# Substitutions in a nanobody against the toxin RelE

Target, the addiction module toxin RelE from Betaproteobacteria: MTTSESTPSQRGPYGLLFLPQAWDEWRALDGSIRKALKSLLIKRLVHPHAPGSALKDELAGLYKIKLLRHGIRLTYRVDDGVLVVIVFCVGKREGALAYRITLVRLKQAKAAGNGLALKSASA

Starting nanobody: QLQLVESGGGLVQAGGSMRLSCAASGTISRYEIGWHRQAPGKQRELVAKILGLKPTYDDSVKGRFTISRDNTKNTVYLQMNSLKVEDTAVYYCAALDSLDIDEVYWGQGTQVTVSS

Structure prediction before any mutation:
């Protein structure tokens, strides 16, 4: 019985996790920008599979949140198996650079397998 | 401000079972929720934590304790089976907001006493 991935929306809202590099980027944001992104991200965690935010090609299966006024982009992946959104990249970046960084980190995460560390403010 | 209230502690015989509850005053879906315990004369230690549906356990409780959540009730549970005298402690619920490391919320604790 392996068909449960087709019902993730009934389980939400999702938990939130950052890649180590994305956590560093999040902490480095200006406070007002982080506050604005926090509001958008919290809302997105309720329904993280947002078709209008889906990335394409090599980043298929990942999504974005933009804060266009400030040139800020945030990219994330959804793990429906454990109901977690994983942030891959966040910051002020030109066009394709954010997506190139996301792709590098996606490839690094795949190479590490289960080596990703949980990055939250745990003590 | 998120508030956490533990319940379900008490006296239990070794080999017995007990379920602790951690009820939150608001939505906790994005938070990492943990159960910690502090035995007399010892430092507080993590017992189990959960993010989304992914649990993590201290080795001393693996196979005996199960952490779970009920999204509709904003509640996290710790099912404790095969209890031992060394499980005697005050058990605390903690919520860590992954978006803001300064927002760690603690409950007041509930006593669990395991008698032989």
């Amino acid at each position: 019985m392996t068909t449960s991935e087709s019902t993730p929306s009934q389980r939400g809202p999702y938990g939130l996790l950052f890649l180590p590099q994305a956590w560093d980027e999040w902490r480095a944001l200006d406070g007002s920008i982080r506050k604005a992104l926090k509001s958008l991200l919290i809302k997105r965690l309720v329904h993280p599979h947002a078709p209008g935010s889906a990335l394409k090609d090599e980043l298929a299966g990942l999504y974005k949140i933009k804060l266009l006024r400030h040139g800020i982009r945030l990219t994330y992946r959804v793990d429906d198996g454990v109901l977690v959104v994983i942030v891959f990249c966040v910051g002020k970046r030109e066009g394709a650079l954010a997506y190139r960084i996301t792709l590098v980190r996606l490839k690094q995460a795949k190479a590490a397998g289960n080596g990703l560390a949980l990055k939250s403010a745990s003590a | 401000q998120l508030q956490l209230v533990e319940s379900g502690g008490g006296l239990v015989q070794a080999g017995g079972s007990m379920r602790l509850s951690c009820a939150a005053s608001g939505t906790i879906s994005r938070y990492e929720i943990g159960w910690h315990r502090q035995a007399p004369g010892k430092q507080r230690e993590l017992v189990a934590k959960i993010l989304g549906l992914k649990p993590t356990y201290d080795d001393s409780v693996k196979g005996r304790f199960t952490i779970s959540r009920d999204n509709t009730k904003n509640t996290v549970y710790l099912q404790m089976n095969s209890l031992k005298v060394e499980d005697t402690a005050v058990y605390y619920c903690a919520a860590l907001d992954s978006l803001d490391i300064d927002e760690v919320y603690w409950g007041q604790g509930t006593q669990v006493t395991v008698s032989s």

The site on RelE combines strand residues (Gly15 to Phe18, Leu83, Val84), helical residues (Trp23, Trp26, Arg27, Lys38, Leu41, Ile42, Leu45) and nearby loops. All structures and binding effects here are computed, not measured. Numbering runs sequentially along each chain, with no antibody scheme. Each mutant is built on and compared with the running best, initially the starting nanobody.

## Arg30 to Tyr

Does Arg30 to Tyr in CDR1 bring stronger predicted binding?

Result: No, it weakens greatly. Arg30 rests against the target's Ile42 and Leu45, close to the like charge of Lys38. Tyrosine removes that charge, but this mutant cannot be placed reliably, so contacts do not explain the loss.

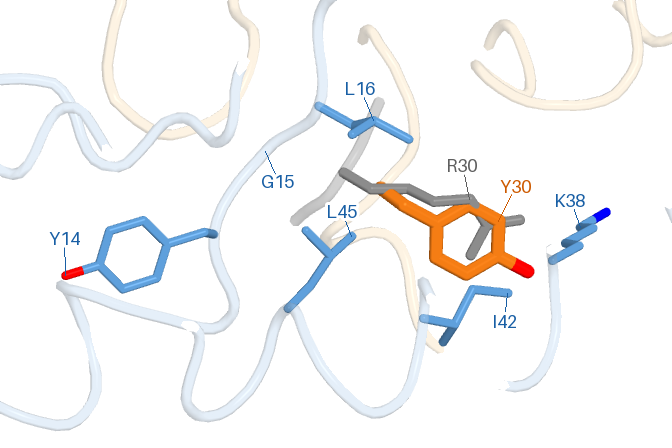
Arg30 to Tyr, with the old side chain gray, the new one orange, and target residues including Lys38, Ile42 and Leu45 blue. These views use one predicted model apiece and draw its polar contacts as dashes; the text counts only contacts that most of the models share.

## Leu51 to Tyr and Ile101 to Phe

Say we change Leu51 to Tyr and Ile101 to Phe. Gain, loss, or no real change in predicted binding?

Result: A large loss. Leu51 in CDR2 lies against the target's Gly15 and Leu17, and Ile101 in CDR3 against its Trp23 and Ala121. The mutant has no dependable pose. The rings may crowd these surfaces, but neither can be blamed alone.

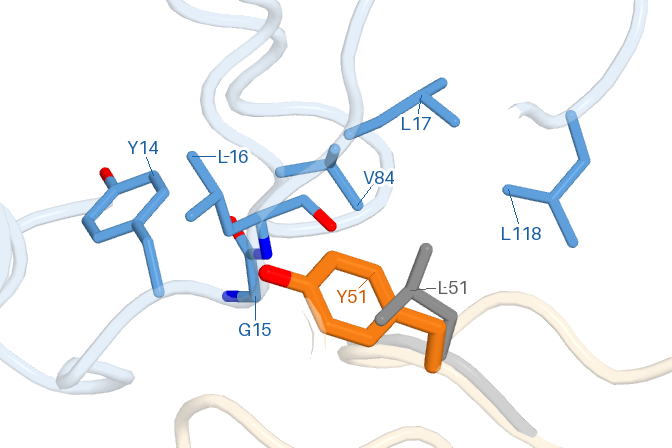
Leu51 to Tyr, overlaid on the earlier pose, near target Gly15, Leu17 and Val84.

## Gly52 to Thr and Leu96 to Trp

Which way do Gly52 to Thr and Leu96 to Trp shift predicted affinity?

Result: Sharply downward. Gly52 in CDR2 grazes the target's Gly15 and Val82 to Val84, while Leu96 in CDR3 meets its Ala121 and Ser122. Added bulk at either position could be responsible, though the mutant's placement is too uncertain to tell.

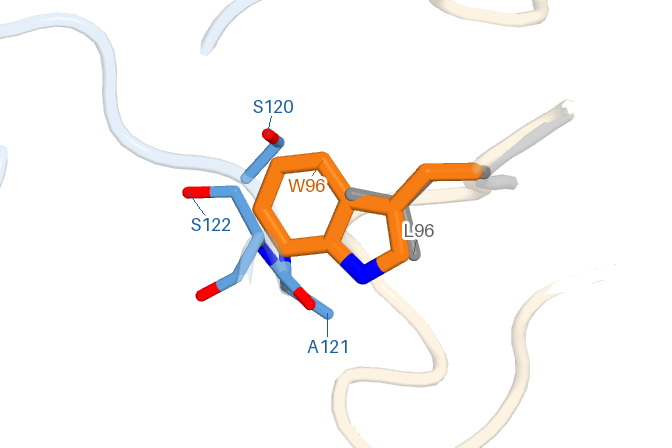
Leu96 to Trp, overlaid on the earlier pose, near target Ser120, Ala121 and Ser122.

## Leu53 to Tyr

True or false: Leu53 to Tyr strengthens modelled binding.

Result: False; it gets much weaker. Leu53 in CDR2 forms a backbone-to-backbone hydrogen bond with the target's Val82 and nestles against Val82 and Leu83. No trustworthy complex emerges with tyrosine, whose longer side chain might disturb that pairing.

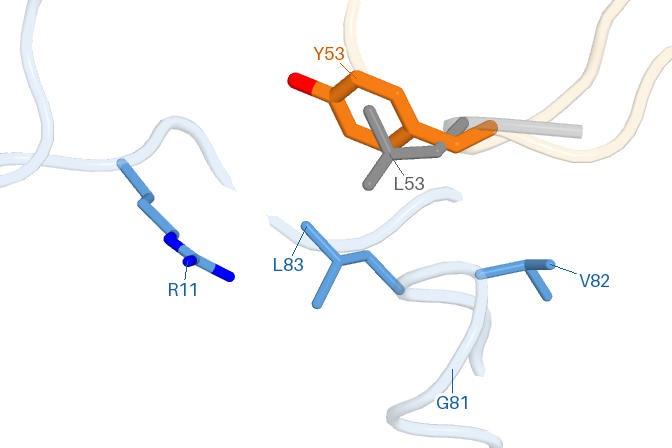
Leu53 to Tyr beside target Val82 and Leu83.

## Ser98 to Asp

Does Ser98 to Asp in CDR3 improve predicted binding?

Result: No, it weakens greatly. Ser98 hydrogen-bonds to the backbone of the target's Leu16. The new contacts are uncertain, but a charged carboxylate, unable to donate a hydrogen bond, plausibly makes a poor replacement for the hydroxyl.

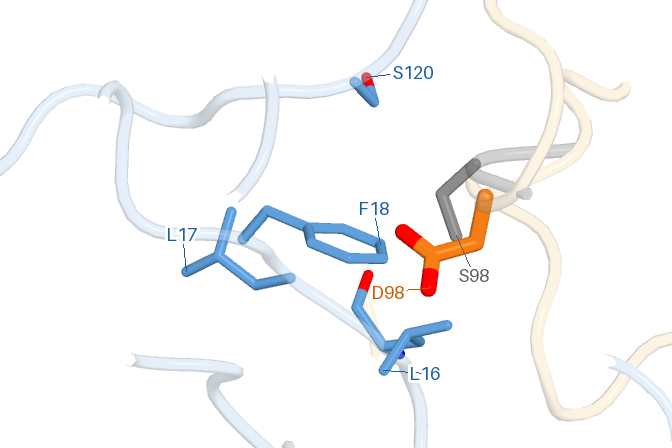
Ser98 to Asp, overlaid on the earlier pose, near target Leu16, Leu17 and Phe18.

## Arg30 to Ile and Gly52 to Ala

Say we change Arg30 to Ile and Gly52 to Ala. Gain, loss, or no real change in computed affinity?

Result: A large loss. Isoleucine could in principle suit Arg30's hydrophobic target neighbours, Ile42 and Leu45, and alanine adds just a methyl where Gly52 skims the strands. Yet no reliable pose is found, and the two effects cannot be separated.

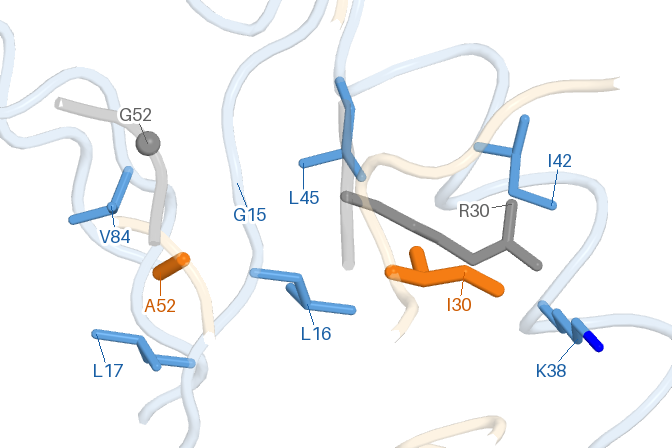
Arg30 to Ile and Gly52 to Ala, with target Gly15, Ile42, Leu45 and Val84.

## Ser29 to Trp

In which direction does Ser29 to Trp move predicted affinity?

Result: Steeply downward. Ser29 in CDR1 sits against the target's loop residue Pro13. Tryptophan can stack on proline, but this mutant finds no convincing fit, perhaps because the ring is too large here.

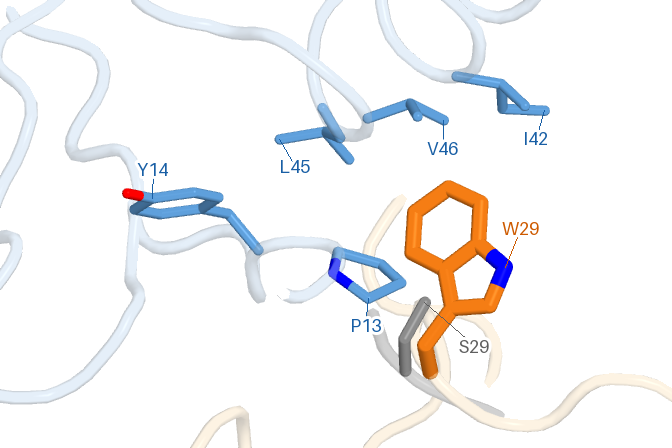
Ser29 to Trp near target Pro13, Tyr14 and Leu45.

## Leu96 to Met

True or false: Leu96 to Met strengthens predicted binding.

Result: False; it gets far weaker. Leu96 contacts the target's Ala121 and Ser122, whereas methionine's partners cannot be assigned with confidence. Since both side chains are hydrophobic, leucine's branched shape may matter.

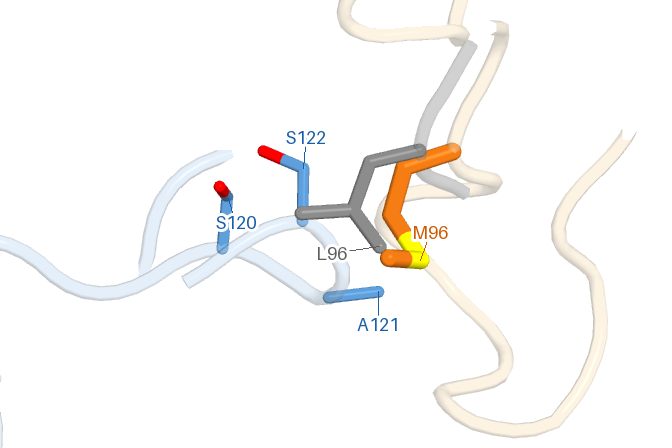
Leu96 to Met beside target Ala121 and Ser122.

## Arg30 to Thr and Ile101 to Tyr

Do Arg30 to Thr and Ile101 to Tyr bring stronger modelled binding?

Result: No, it weakens. Thr30 only brushes the target's Ile42 and Leu45. Tyr101 keeps target Trp23 but trades Ala121 for Lys119. The pose moves, and the binder's Leu96 loses target Ser122. Thinner packing may explain the decline, though neither substitution is isolated.

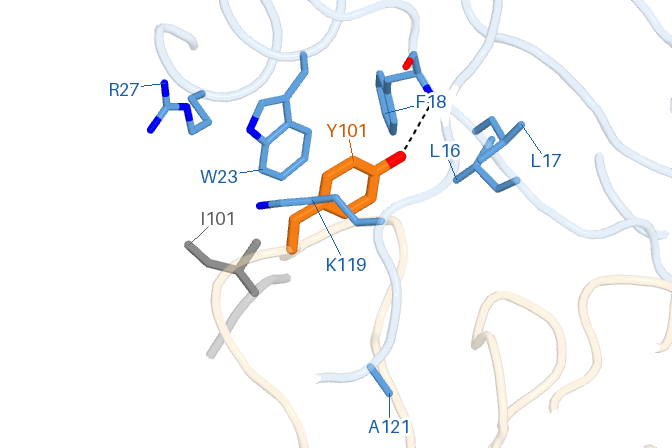
Ile101 to Tyr near target Trp23, Lys119 and Ala121.

## Glu32 to Asp and Ser98 to Gly

Say we change Glu32 to Asp and Ser98 to Gly. Gain, loss, or no real change in predicted binding?

Result: A large loss. Glu32 in CDR1 scarcely reaches the target's Ser120 and Ser122, and aspartate is shorter still. Glycine removes the hydroxyl that bonds to target Leu16 and may loosen CDR3. Without a dependable pose, either could be responsible.

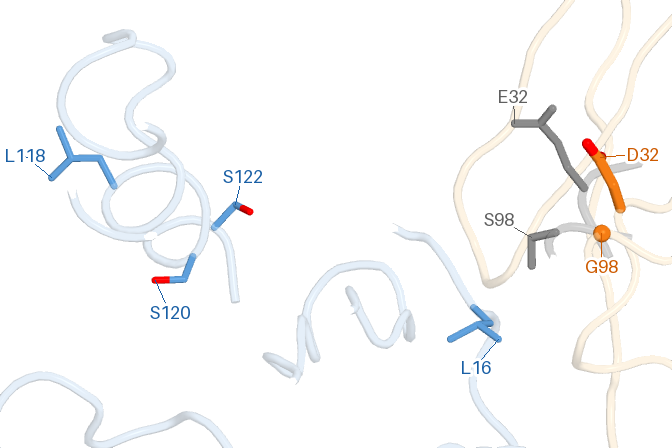
Glu32 to Asp and Ser98 to Gly, with target Leu16, Ser120 and Ser122.

## Ser98 to Thr and Leu99 to Phe

Which way do Ser98 to Thr and Leu99 to Phe shift predicted affinity?

Result: Upward, and both enter the running best. Thr98 keeps the hydrogen bond to target Leu16. Leu99 in CDR3 sits among the target's Leu16, Phe18, Trp26, Lys38 and Ile42; Phe99 touches all of these and also reaches Leu41.

The pose adjusts, dropping residue 99's backbone hydrogen bond to Trp26, while the binder's Leu96 and Ile101 lose target Ser122 and Ala121, respectively. Fuller occupation of the hydrophobic pocket may outweigh these losses, but this mutant alone cannot divide the credit.

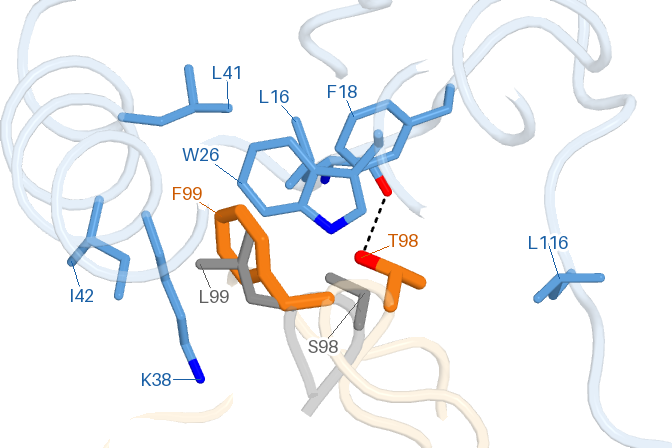
Ser98 to Thr and Leu99 to Phe, with target Leu16, Phe18, Trp26 and Leu41.

## Ser29 to Glu

True or false: Ser29 to Glu strengthens computed binding.

Result: False; it gets much weaker. Ser29 touches target Pro13, and the glutamate mutant cannot be positioned reliably. A longer, charged side chain may be poorly accommodated against this loop.

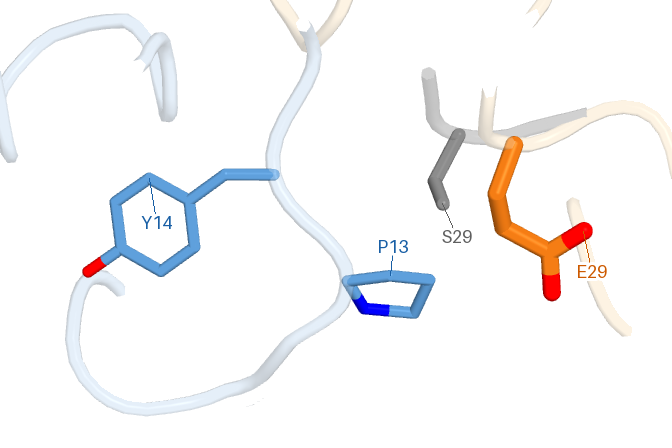
Ser29 to Glu beside target Pro13 and Tyr14.

## Arg30 to Tyr, with Thr98 and Phe99

Does Arg30 to Tyr bring stronger predicted binding than that of the running best?

Result: Yes, and it is carried forward. With a shift in pose, Tyr30 keeps the contacts with target Ile42 and Leu45 while removing a likely repulsion from Lys38. The same substitution fares very badly in the starting nanobody, so its effect depends on context. Perhaps the altered CDR3 anchors a pose that accommodates the ring.

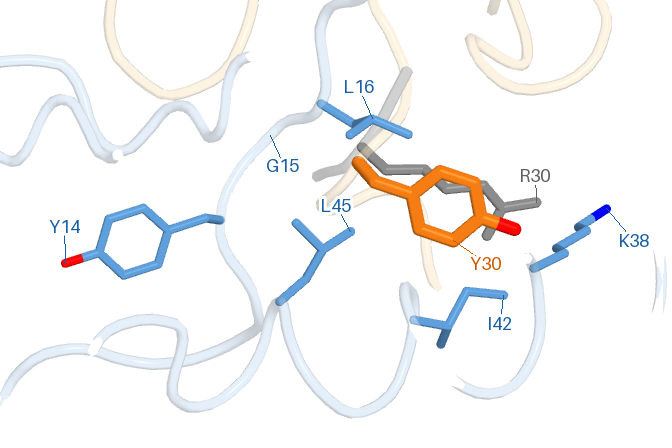
Arg30 to Tyr near target Lys38, Ile42 and Leu45.

## Thr98 to Ser

Say we return Thr98 to Ser. Gain, loss, or no real change in predicted binding?

Result: No real change, so Thr98 stays. Both residues hydrogen-bond to the backbone of target Leu16, and serine also lies snugly against that residue. Threonine's methyl seems dispensable, which points to Phe99 as the likelier source of their joint gain.

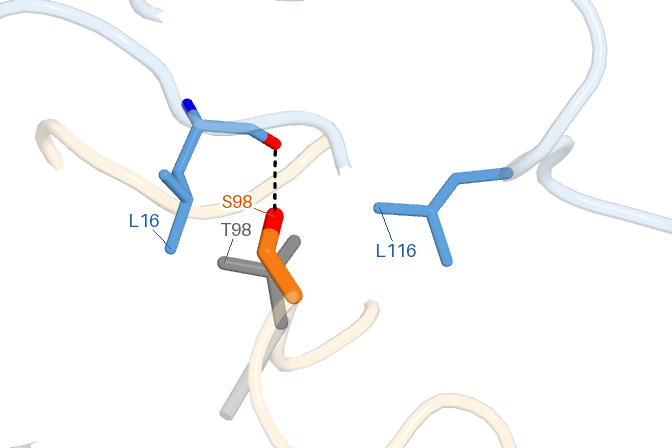
Thr98 to Ser near target Leu16 and Leu116.

## Leu51 to Met

In which direction does Leu51 to Met move modelled affinity?

Result: Downward, so Leu51 stays. In the running best, leucine contacts the target's Leu16, Leu17 and Val84. Methionine keeps the first two but exchanges Val84 for Gly15. A branched, less flexible side chain may fit these strands better.

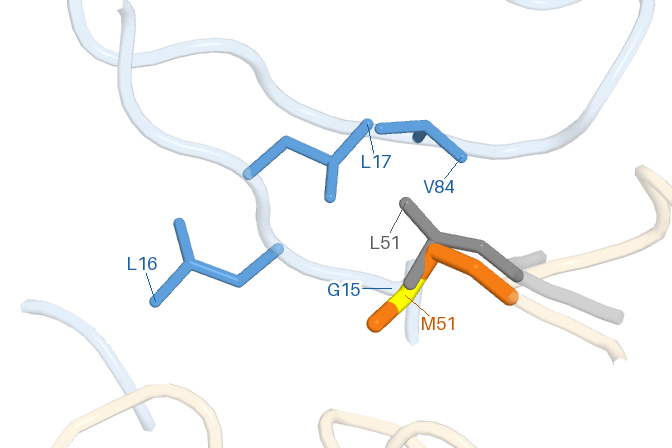
Leu51 to Met with target Gly15, Leu16, Leu17 and Val84.

## Ser29 to Asn

True or false: Ser29 to Asn strengthens predicted binding.

Result: True, and it joins the running best. Asn29 retains the contact with target Pro13 and adds a hydrogen bond to the backbone of Tyr14. The binder's framework Asn71 gains one to the backbone of Pro13, although Leu51 loses target Val84. A compact, neutral amide appears to suit this loop's available backbone groups.

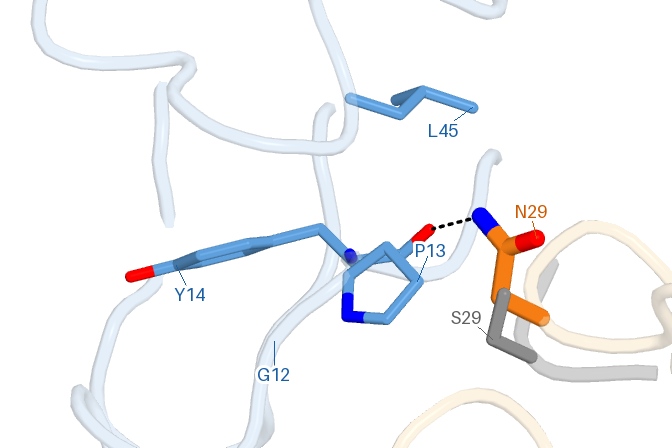
Ser29 to Asn beside target Pro13 and Tyr14.

## What RelE wants from a binder

The best design overall: QLQLVESGGGLVQAGGSMRLSCAASGTINYYEIGWHRQAPGKQRELVAKILGLKPTYDDSVKGRFTISRDNTKNTVYLQMNSLKVEDTAVYYCAALDTFDIDEVYWGQGTQVTVSS

It carries Ser29 to Asn, Arg30 to Tyr, Ser98 to Thr and Leu99 to Phe. Its interface is confidently modelled, and its predicted binding is far better than that of the start.

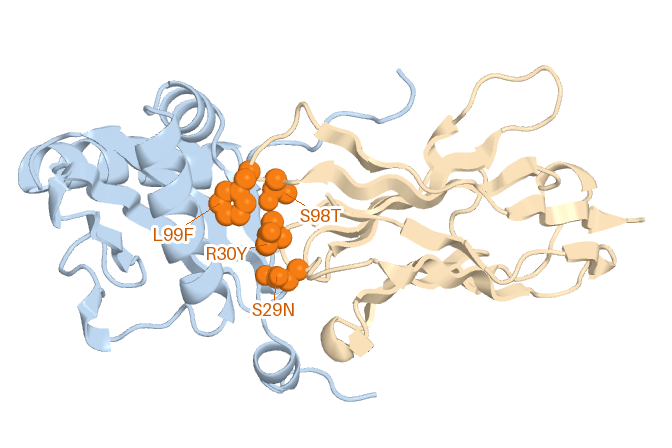
The final complex, with the target pale blue, the binder pale orange and side chains that differ from the start as orange spheres.

In CDR3, the predictions favor phenylalanine at 99, in the pocket around target Phe18, Trp26 and Leu41, and a small hydroxyl side chain at 98. In the final model, Thr98 touches target Leu16 without the earlier hydrogen bond, Ile101 meets Trp23, and Asp97 and Asp102 form salt bridges with the target's Lys38 and Arg27, respectively.

In CDR1, they favor asparagine at 29 for backbone hydrogen bonding and, once the CDR3 substitutions are present, tyrosine at 30 against target Ile42 and Leu45. In CDR2, they favor keeping leucines 51 and 53 along the target's strands.

The predictions argue against tryptophan or glutamate at binder position 29, tyrosine at 53, aspartate at 98 and methionine at 51 or 96. Enlarging Gly52 or putting a ring at 101 also looks unfavorable, though that evidence comes only from paired substitutions.